# Fitting a minibinder to a SUKH-4 family immunity protein

The surface covered by the binder consisted of a target strand, nearby loops and a largely hydrophobic helical face. The target was a SUKH-4 family immunity protein from an unclassified Streptomyces, possibly a single domain of it. No affinities were measured, and all structures and outcomes here are predictions.

Target: MARTVPGQEVHVRREARQAQGPPEACRSWLRVGYFPTAIAALNPADGRIYEFSHDGDGNPVLIHRNVESLVRSLIVLKKFCEEREENEDLDPQELRRRIEAFDDLPFAVERSEWNRMYEEIVDGIF

Starting binder: GLLFILEVVQDGVDEKQEEKVIDVLKTIVKVLKKNPSASEVFGINLSFLNASEEKLEEYKKEIQEAVEIPKESANFEVADGKLKIVISVK

Co-folded model of the target and the binder:
């Protein structure tokens, strides 16, 4: 039972940069940022963005077509969060649809940080 | 407040990867320039390691020339063996 829907700023949780890098086979990959529980890195061979989960098995998870998709997706997330402050009934699926308009990878793998953030939004703990 | 850190970090020196770093940075800045509302949201730190300060100054100049960034939108600093690019939301 929800007592109130906060009219407050929506926050994507911030995580301190982890000391561990990508596994040895991916050591030369370019780190391009971090999510709360994962590091985002670019594979120079294909230009795609992968995440390495803090608790994962060390295998990269493909989450973005390229760095443009990553940056655009972050912009969409922020804008979506701002709109939710004004409209509490904004469907969380709208976040997914807006990103999938230009990249279907962020939500393709169930364990991605994008799906994790989506689940937190749905559950009201984001 | 900003909840994601967009940060470019390079371990080691690889001429091919240096080119990728520059292309990534150019892309990030171009996307941000085209999205004014995002400039209010992201604190973005772009840095990479393990290059000489001379090389880092070359990268700084190359990126600044390629992307025509307003000074108040980005702060470029070469210090401590790093090129730090902070793209701020105002």
């Amino acid at each position: 039972m929800a007592r109130t829907v906060p009219g407050q700023e929506v926050h994507v949780r911030r995580e301190a940069r982890q000391a561990q890098g990508p596994p040895e086979a991916c050591r030369s990959w370019l780190r391009v940022g971090y999510f709360p529980t994962a590091i985002a890195a670019l594979n120079p061979a294909d230009g795609r963005i992968y995440e390495f989960s803090h608790d994962g098995d060390g295998n990269p998870v493909l989450i973005h077509r390229n760095v443009e998709s990553l940056v655009r997706s972050l912009i969409v997330l922020k804008k979506f969060c701002e709109e939710r402050e004004e409209n509490e009934d904004l469907d969380p699926q709208e976040l997914r649809r807006r990103i999938e308009a230009f990249d279907d990878l962020p939500f393709a793998v169930e364990r991605s940080e994008w799906n994790r953030m989506y689940e937190e939004i749905v559950d009201g703990i984001f | 407040g900003l909840l994601f850190i967009l940060e470019v970090v390079q371990d080691g020196v690889d001429e091919k990867q240096e080119e990728k770093v520059i292309d990534v940075l150019k892309t990030i800045v171009k996307v941000l320039k085209k999205n004014p509302s995002a400039s209010e949201v992201f604190g973005i730190n772009l840095s990479f390691l393990n290059a000489s300060e001379e090389k880092l100054e070359e990268y700084k100049k190359e990126i600044q020339e390629a992307v025509e960034i307003p000074k108040e939108s980005a702060n470029f600093e070469v210090a401590d063996g790093k090129l730090k690019i902070v793209i701020s939301v105002k």

The 90-residue binder began with its first strand against target Leu30 and Arg31, and its first helix across target Val67, Glu68, Val71 and Ile75. Each mutant was made from the running best and compared with it. Residues belong to the binder unless marked as the target's.

## Glutamate in place of Gly12, leucine in place of Gln17, methionine in place of Pro36

This mutant ranked higher and became the running best. In the first helix, Gln17 had hydrogen-bonded to the backbone of target Ser28, whereas leucine packed on target Leu30, a plausible hydrophobic gain. The binder shifted, and Gln10 took over the Ser28 bond. Neither loop swap made lasting contact.

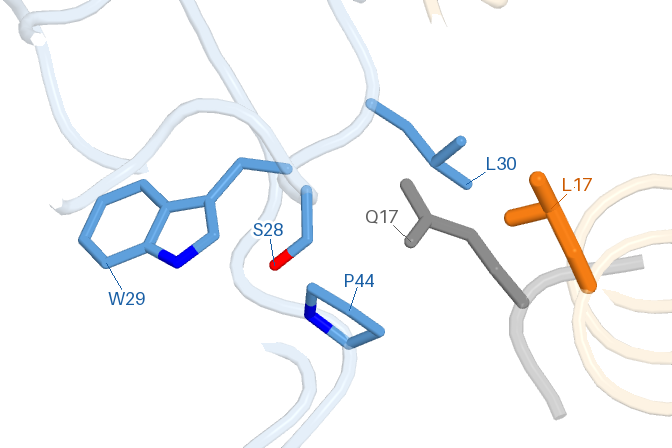
Leucine in place of Gln17 near target Ser28, Leu30 and Pro44, with the old side chain gray, the new one orange and target residues blue. Dashes in these pictures mark polar contacts in a single prediction; the text counts only contacts that most of the models share.

## Proline in place of Leu6, leucine in place of Lys20, arginine in place of Phe42

Predicted affinity decreased sharply. Leu20 added target Leu30 and Leu42 to lysine's contact with target Pro44, but Pro6 only grazed target Val32, where leucine had packed. Proline suits strands poorly, which may explain why neighboring Glu7 lost its backbone bond to target Arg31. Arg42 hardly reached the target.

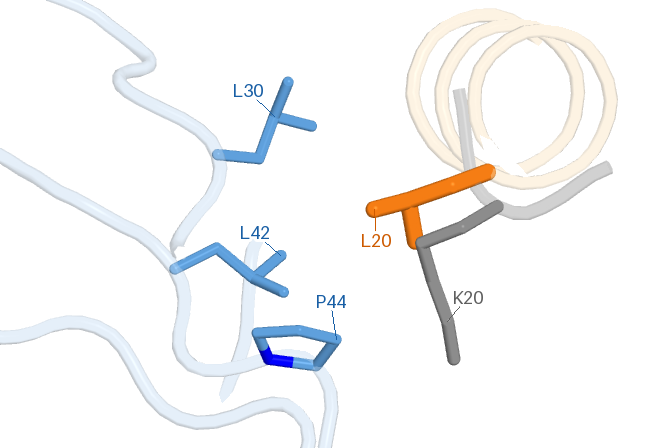
Leucine in place of Lys20, with target Leu30, Leu42 and Pro44.

## Proline in place of Leu3, glutamine in place of Ile5, serine in place of Gln10

The mutant ranked worse. In a shifted pose, the first strand lost packing on target Tyr34 at position 5 and bonds to the backbone of target Arg27 and Ser28 at position 10. Pro3, like leucine, only brushed target Gln8. No single swap could be blamed.

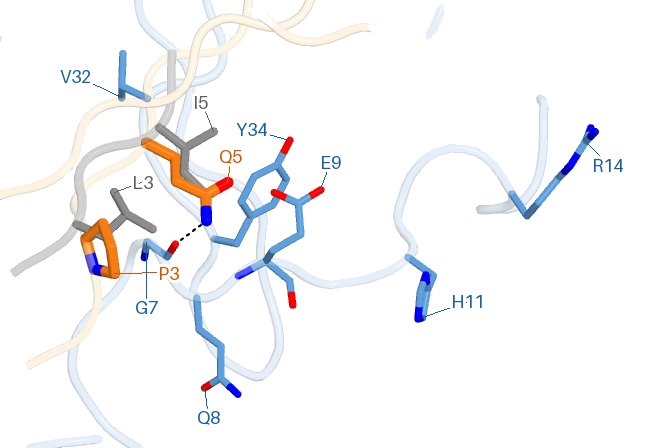
Glutamine in place of Ile5 and proline in place of Leu3, near target Gln8 and Tyr34.

## Valine in place of Leu6, arginine in place of Glu7, tyrosine in place of Lys20

These swaps were predicted to weaken binding. Val6 still met target Val32, and Tyr20 added hydrophobic contacts. Arg7, however, lost glutamate's hydrogen bonds to target Arg31 and Tyr34, perhaps because a positive charge was unwelcome beside that arginine.

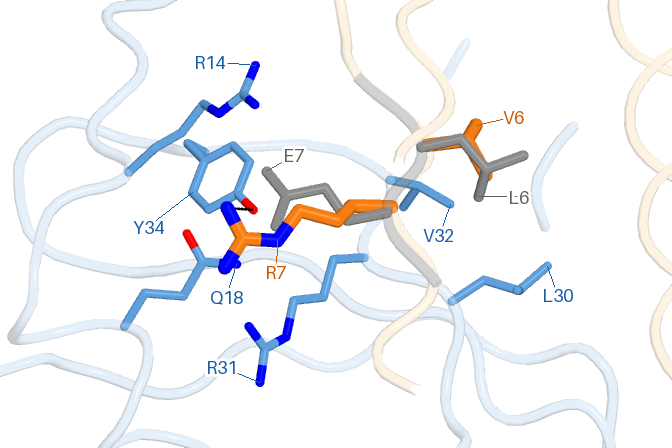
Arginine in place of Glu7 and valine in place of Leu6, with target Arg31, Val32 and Tyr34.

## Asparagine in place of Gly1, leucine in place of Ile5, glycine in place of Val31

This mutant ranked far lower, and its placement on the target was too uncertain to interpret. Ile5 had rested on target Tyr34, and Val31 on target Glu68, Val71 and Arg72. Glycine may have both removed that packing and loosened the first helix.

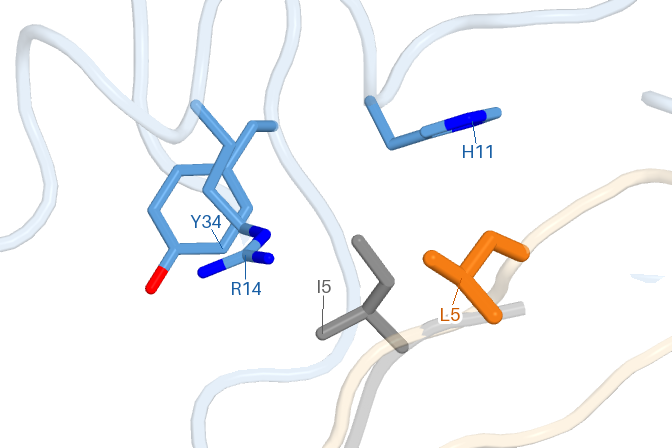
Leucine in place of Ile5, laid onto the earlier pose near target His11, Arg14 and Tyr34.

## Leucine in place of Ile5, phenylalanine in place of Leu6, lysine in place of Glu7

The result was inferior by the score. As the binder moved, Phe6 reached target Leu70, Val71 and Leu74, but Leu5 left target Tyr34. Lys7 bonded to the backbone of target Gly33 instead of Arg31. The new packing apparently did not offset the rearranged strand.

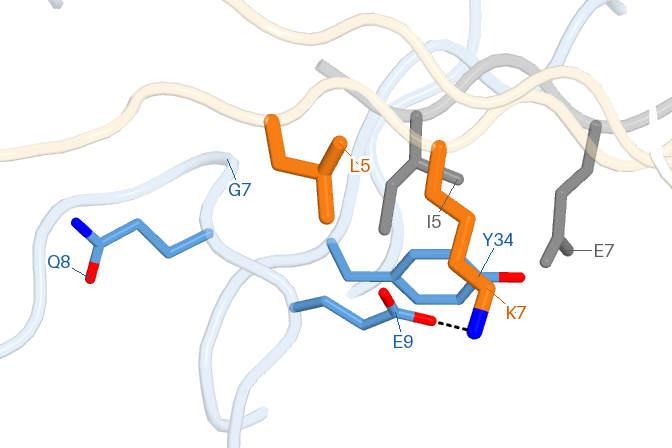
Lysine in place of Glu7 and leucine in place of Ile5 near target Tyr34, with the old binder laid onto the new pose.

## Tryptophan in place of Phe4, valine in place of Asn35, aspartate in place of Glu40

Predicted affinity decreased. Val35 kept its contacts with target Ile75 and Lys79, and Asp40 kept the salt bridge to target Lys78. In the N-terminal loop, Trp4 retained target Leu74 but lost Val71, suggesting that the larger ring fitted less well.

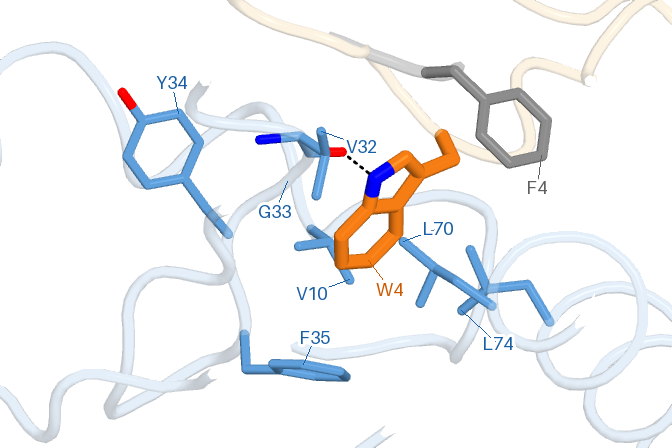
Tryptophan in place of Phe4, with target Tyr34, Phe35, Leu70 and Leu74.

## Proline in place of Leu3, alanine in place of Val21, threonine in place of Val31

This combination was superior by the score and became the running best. The pose changed, and Pro3 settled against target Pro36, Leu77, Met117 and Phe126, a hydrophobic cluster that leucine had missed. Leu2 gained target Leu77, and Phe4 gained target Gly33 and Tyr34. In the helix, Ala21 still touched target Leu30, while Thr31 kept target Glu68 and Val71. Proline had missed this cluster in its earlier mutant, so its fit seemed to depend on the accompanying swaps.

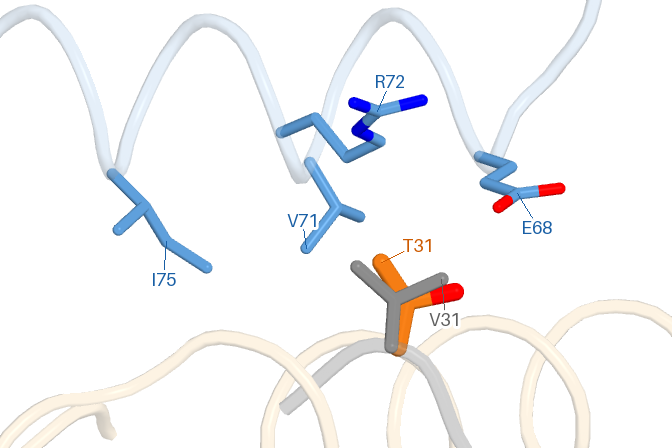
Threonine in place of Val31, with target Glu68, Val71, Arg72 and Ile75.

## Leucine in place of Pro3, valine in place of Thr31

Reversing these two swaps was predicted to weaken binding greatly, so Ala21 alone did not account for the gain. Val31 touched the same residues as threonine. Leu3 left the hydrophobic cluster, and Leu2 and Phe4 lost their new contacts, suggesting that proline had helped shape the loop.

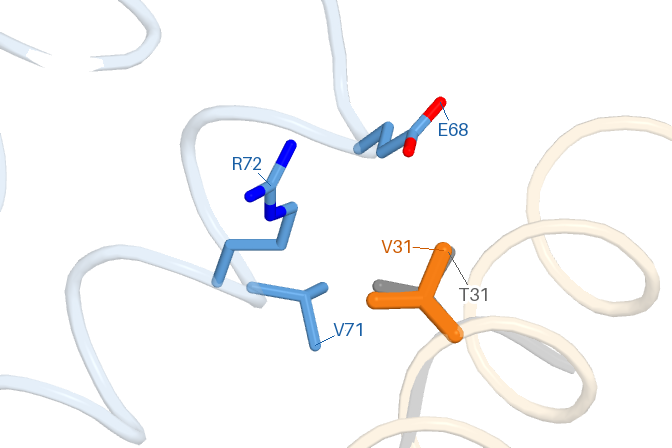
Valine in place of Thr31, beside target Glu68, Val71 and Arg72.

## Threonine in place of Asn45, phenylalanine in place of Val86

The mutant ranked lower. Neither strand position engaged the target before or after. Leu17 lost target Ser28, but the contacts offered no clear explanation.

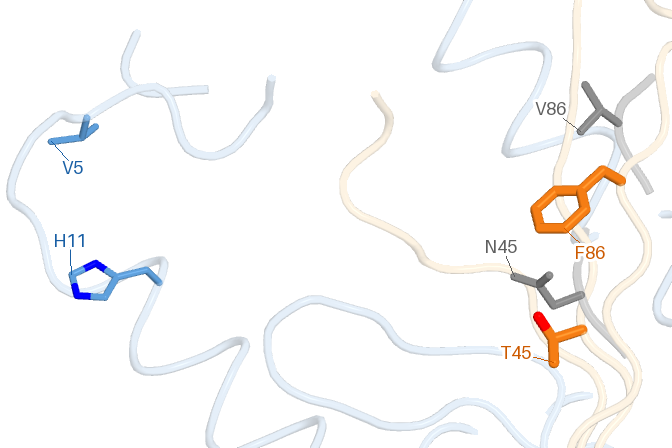
Threonine in place of Asn45 and phenylalanine in place of Val86, with target Val5 and His11.

## Valine in place of Ile5, tyrosine in place of Ser37, tyrosine in place of Glu40

These swaps ranked worse. Val5 preserved the backbone bond to target Tyr34. In the loop, Tyr37 traded serine's hydrogen bond to target Lys79 for packing, and Tyr40 lay on target Lys78. Phe42 lost target Ile75, so the added rings may have disturbed existing packing.

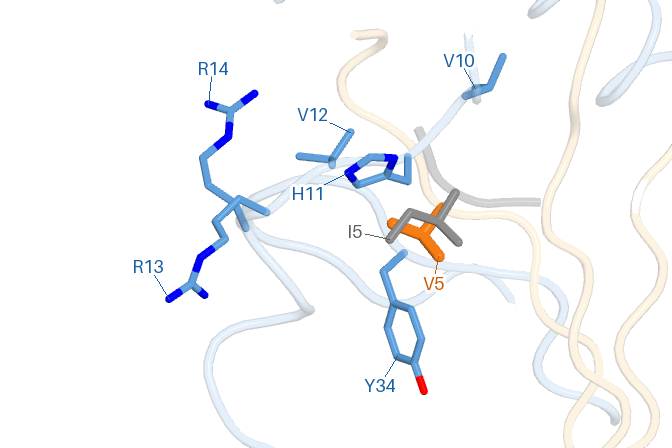
Valine in place of Ile5, with target His11, Arg14 and Tyr34.

## Isoleucine in place of Leu6, glutamate in place of Asp11, alanine in place of Glu12

Predicted affinity decreased, although Ile6 packed on target Leu74, which leucine had only skimmed, and Glu11 preserved the salt bridge to target Arg31. Ala12 gave up the loop's contact with target Arg27, possibly losing a useful charge pairing.

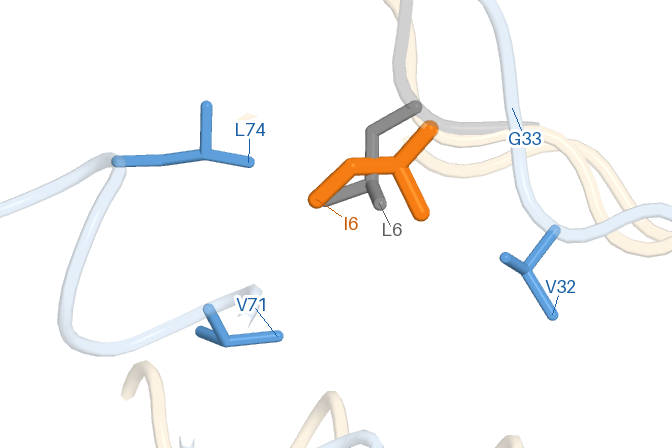
Isoleucine in place of Leu6, among target Val32, Gly33, Val71 and Leu74.

## Glutamine in place of Pro3, serine in place of Asn35

This mutant was far inferior by the score. Ser35 kept the backbone bond to target Lys79 and added target Ile75. Polar, flexible Gln3 abandoned proline's hydrophobic cluster, the likelier cause.

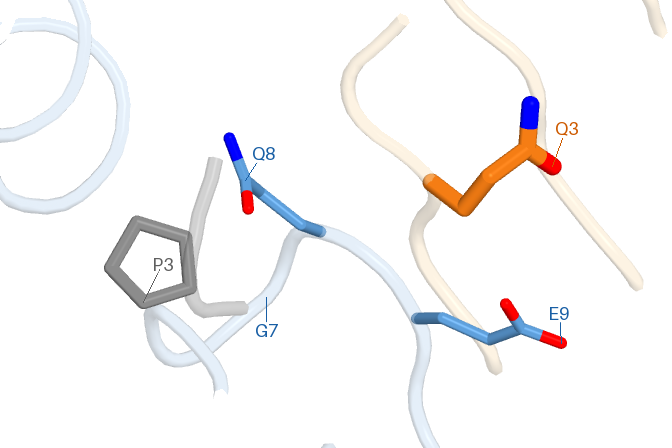
Glutamine in place of Pro3 near target Gly7, Gln8 and Glu9, with the old binder laid onto the new pose.

## Alanine in place of Glu12, phenylalanine in place of Glu40

The pair was predicted to weaken binding. Ala12 again lost target Arg27. Phe40 packed on target Ile75 and Lys78, but Phe42 lost both, so one ring seemingly just displaced another.

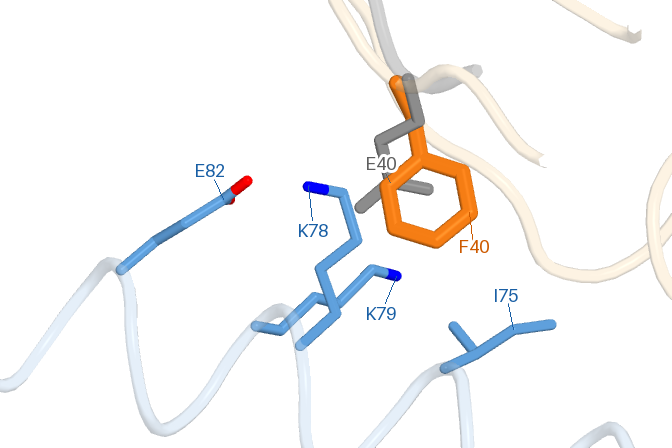
Phenylalanine in place of Glu40, with target Ile75, Lys78, Lys79 and Glu82.

## Asparagine in place of Pro3, glycine in place of Glu7, isoleucine in place of Val8

The mutant ranked much worse. Asn3 left the hydrophobic cluster, Gly7 kept its backbone bond to target Val32 but not Gly33, and Ile8 lost target Leu30. Asp11's salt bridge also broke. Both loop and strand appeared to have loosened.

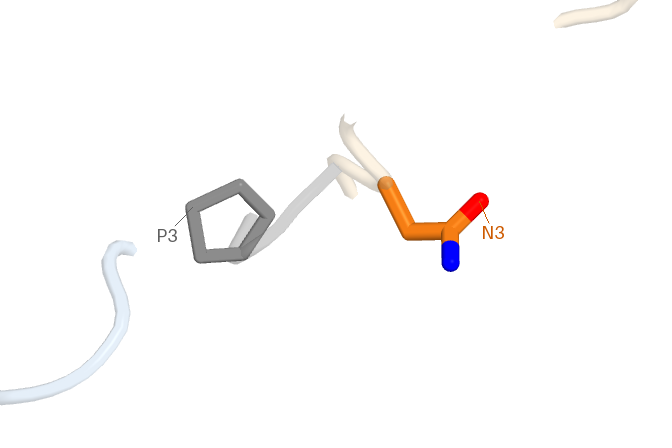
Asparagine in place of Pro3, with the old binder laid onto the new pose and no target residue close enough to draw.

## Tyrosine in place of Phe4, tryptophan in place of Glu7, isoleucine in place of Phe42

Predicted affinity decreased steeply, and the binder shifted. Phe4 had nestled among target Gly33, Tyr34, Phe35, Ala40, Leu70 and Leu74. Tyrosine packed on target Leu77 instead, perhaps because its hydroxyl suited that pocket poorly. Trp7 lost the strand's backbone bonds, and Ile42 lost target Ile75 and Lys78.

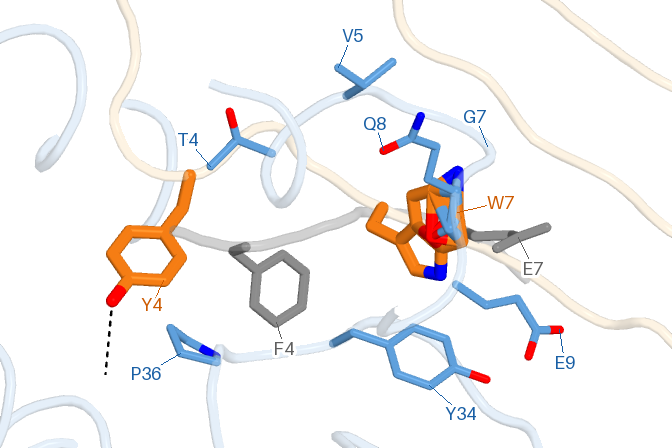
Tyrosine in place of Phe4 and tryptophan in place of Glu7, near target Gln8, Tyr34 and Pro36.

## Phenylalanine in place of Leu2, serine in place of Gln10, aspartate in place of Glu40

These swaps were predicted to strengthen binding and were carried forward. Phe2 offered a broader side chain to the same target residues, Leu74, Leu77 and Lys78. Asp40 formed a salt bridge with that lysine, though it remained near the like-charged target Glu82. Ser10, like glutamine, scarcely met target Leu30. Either the ring or the bridge could have helped.

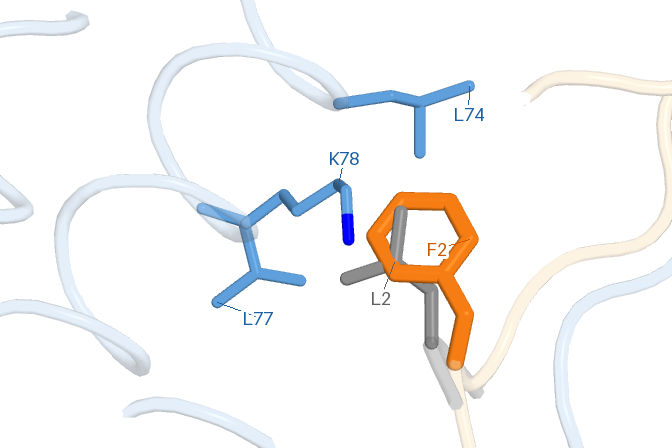
Phenylalanine in place of Leu2, with target Leu74, Leu77 and Lys78.

## Glutamine in place of Ile5, proline in place of Leu49

This mutant ranked better and became the running best. Gln5 kept isoleucine's packing and backbone bond with target Tyr34, unlike in its earlier mutant. Loop position 49 stayed off the interface, and Asp40 lost its salt bridge. The contacts did not explain the improvement.

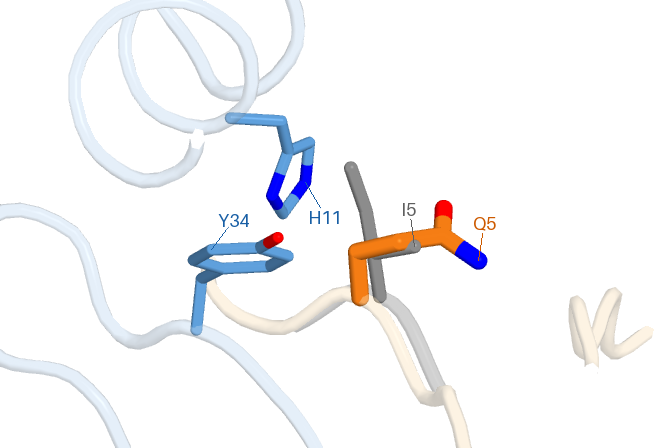
Glutamine in place of Ile5, beside target His11 and Tyr34.

## What this target wants from a binder

The last mutant was the best overall, ranking far higher than the start, with a confidently predicted interface.

Final binder: GFPFQLEVVSDEVDEKLEEKAIDVLKTIVKTLKKNMSASDVFGINLSFPNASEEKLEEYKKEIQEAVEIPKESANFEVADGKLKIVISVK

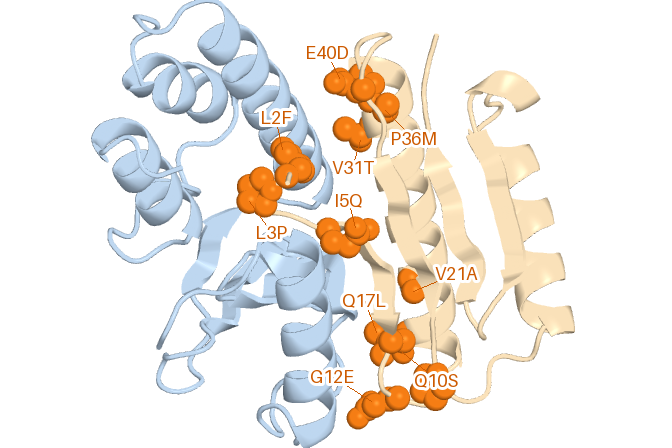
The final complex, with the target pale blue, the binder pale orange and side chains that differ from the start as orange spheres.

The predictions favored a hydrophobic N-terminal loop: leucine or phenylalanine at position 2 against target Leu74 and Leu77, Pro3 in the cluster around target Met117 and Phe126, and Phe4 between the target's strand and helix. They also favored backbone pairing from positions 5, 7 and 9 to target Tyr34, Val32 and Arg31, with acidic residues at 7, 11 and 12 near target Arg31 and Arg27.

On the helix, the favored designs set Leu17 and Ala21 against target Leu30, and Val24, Ile28, Thr31 and Leu32 along the face around target Val67 and Val71. Phe42 covered target Ile75, with an acidic residue at 40 near target Lys78.

Although swaps were never tested singly, the predictions argued against replacing Pro3 once it was seated, enlarging Phe4, or introducing proline at 6, a positive charge at 7, glycine at 31 or an aromatic ring at 40. Extra packing often failed to compensate for disturbing the loop or the paired strand.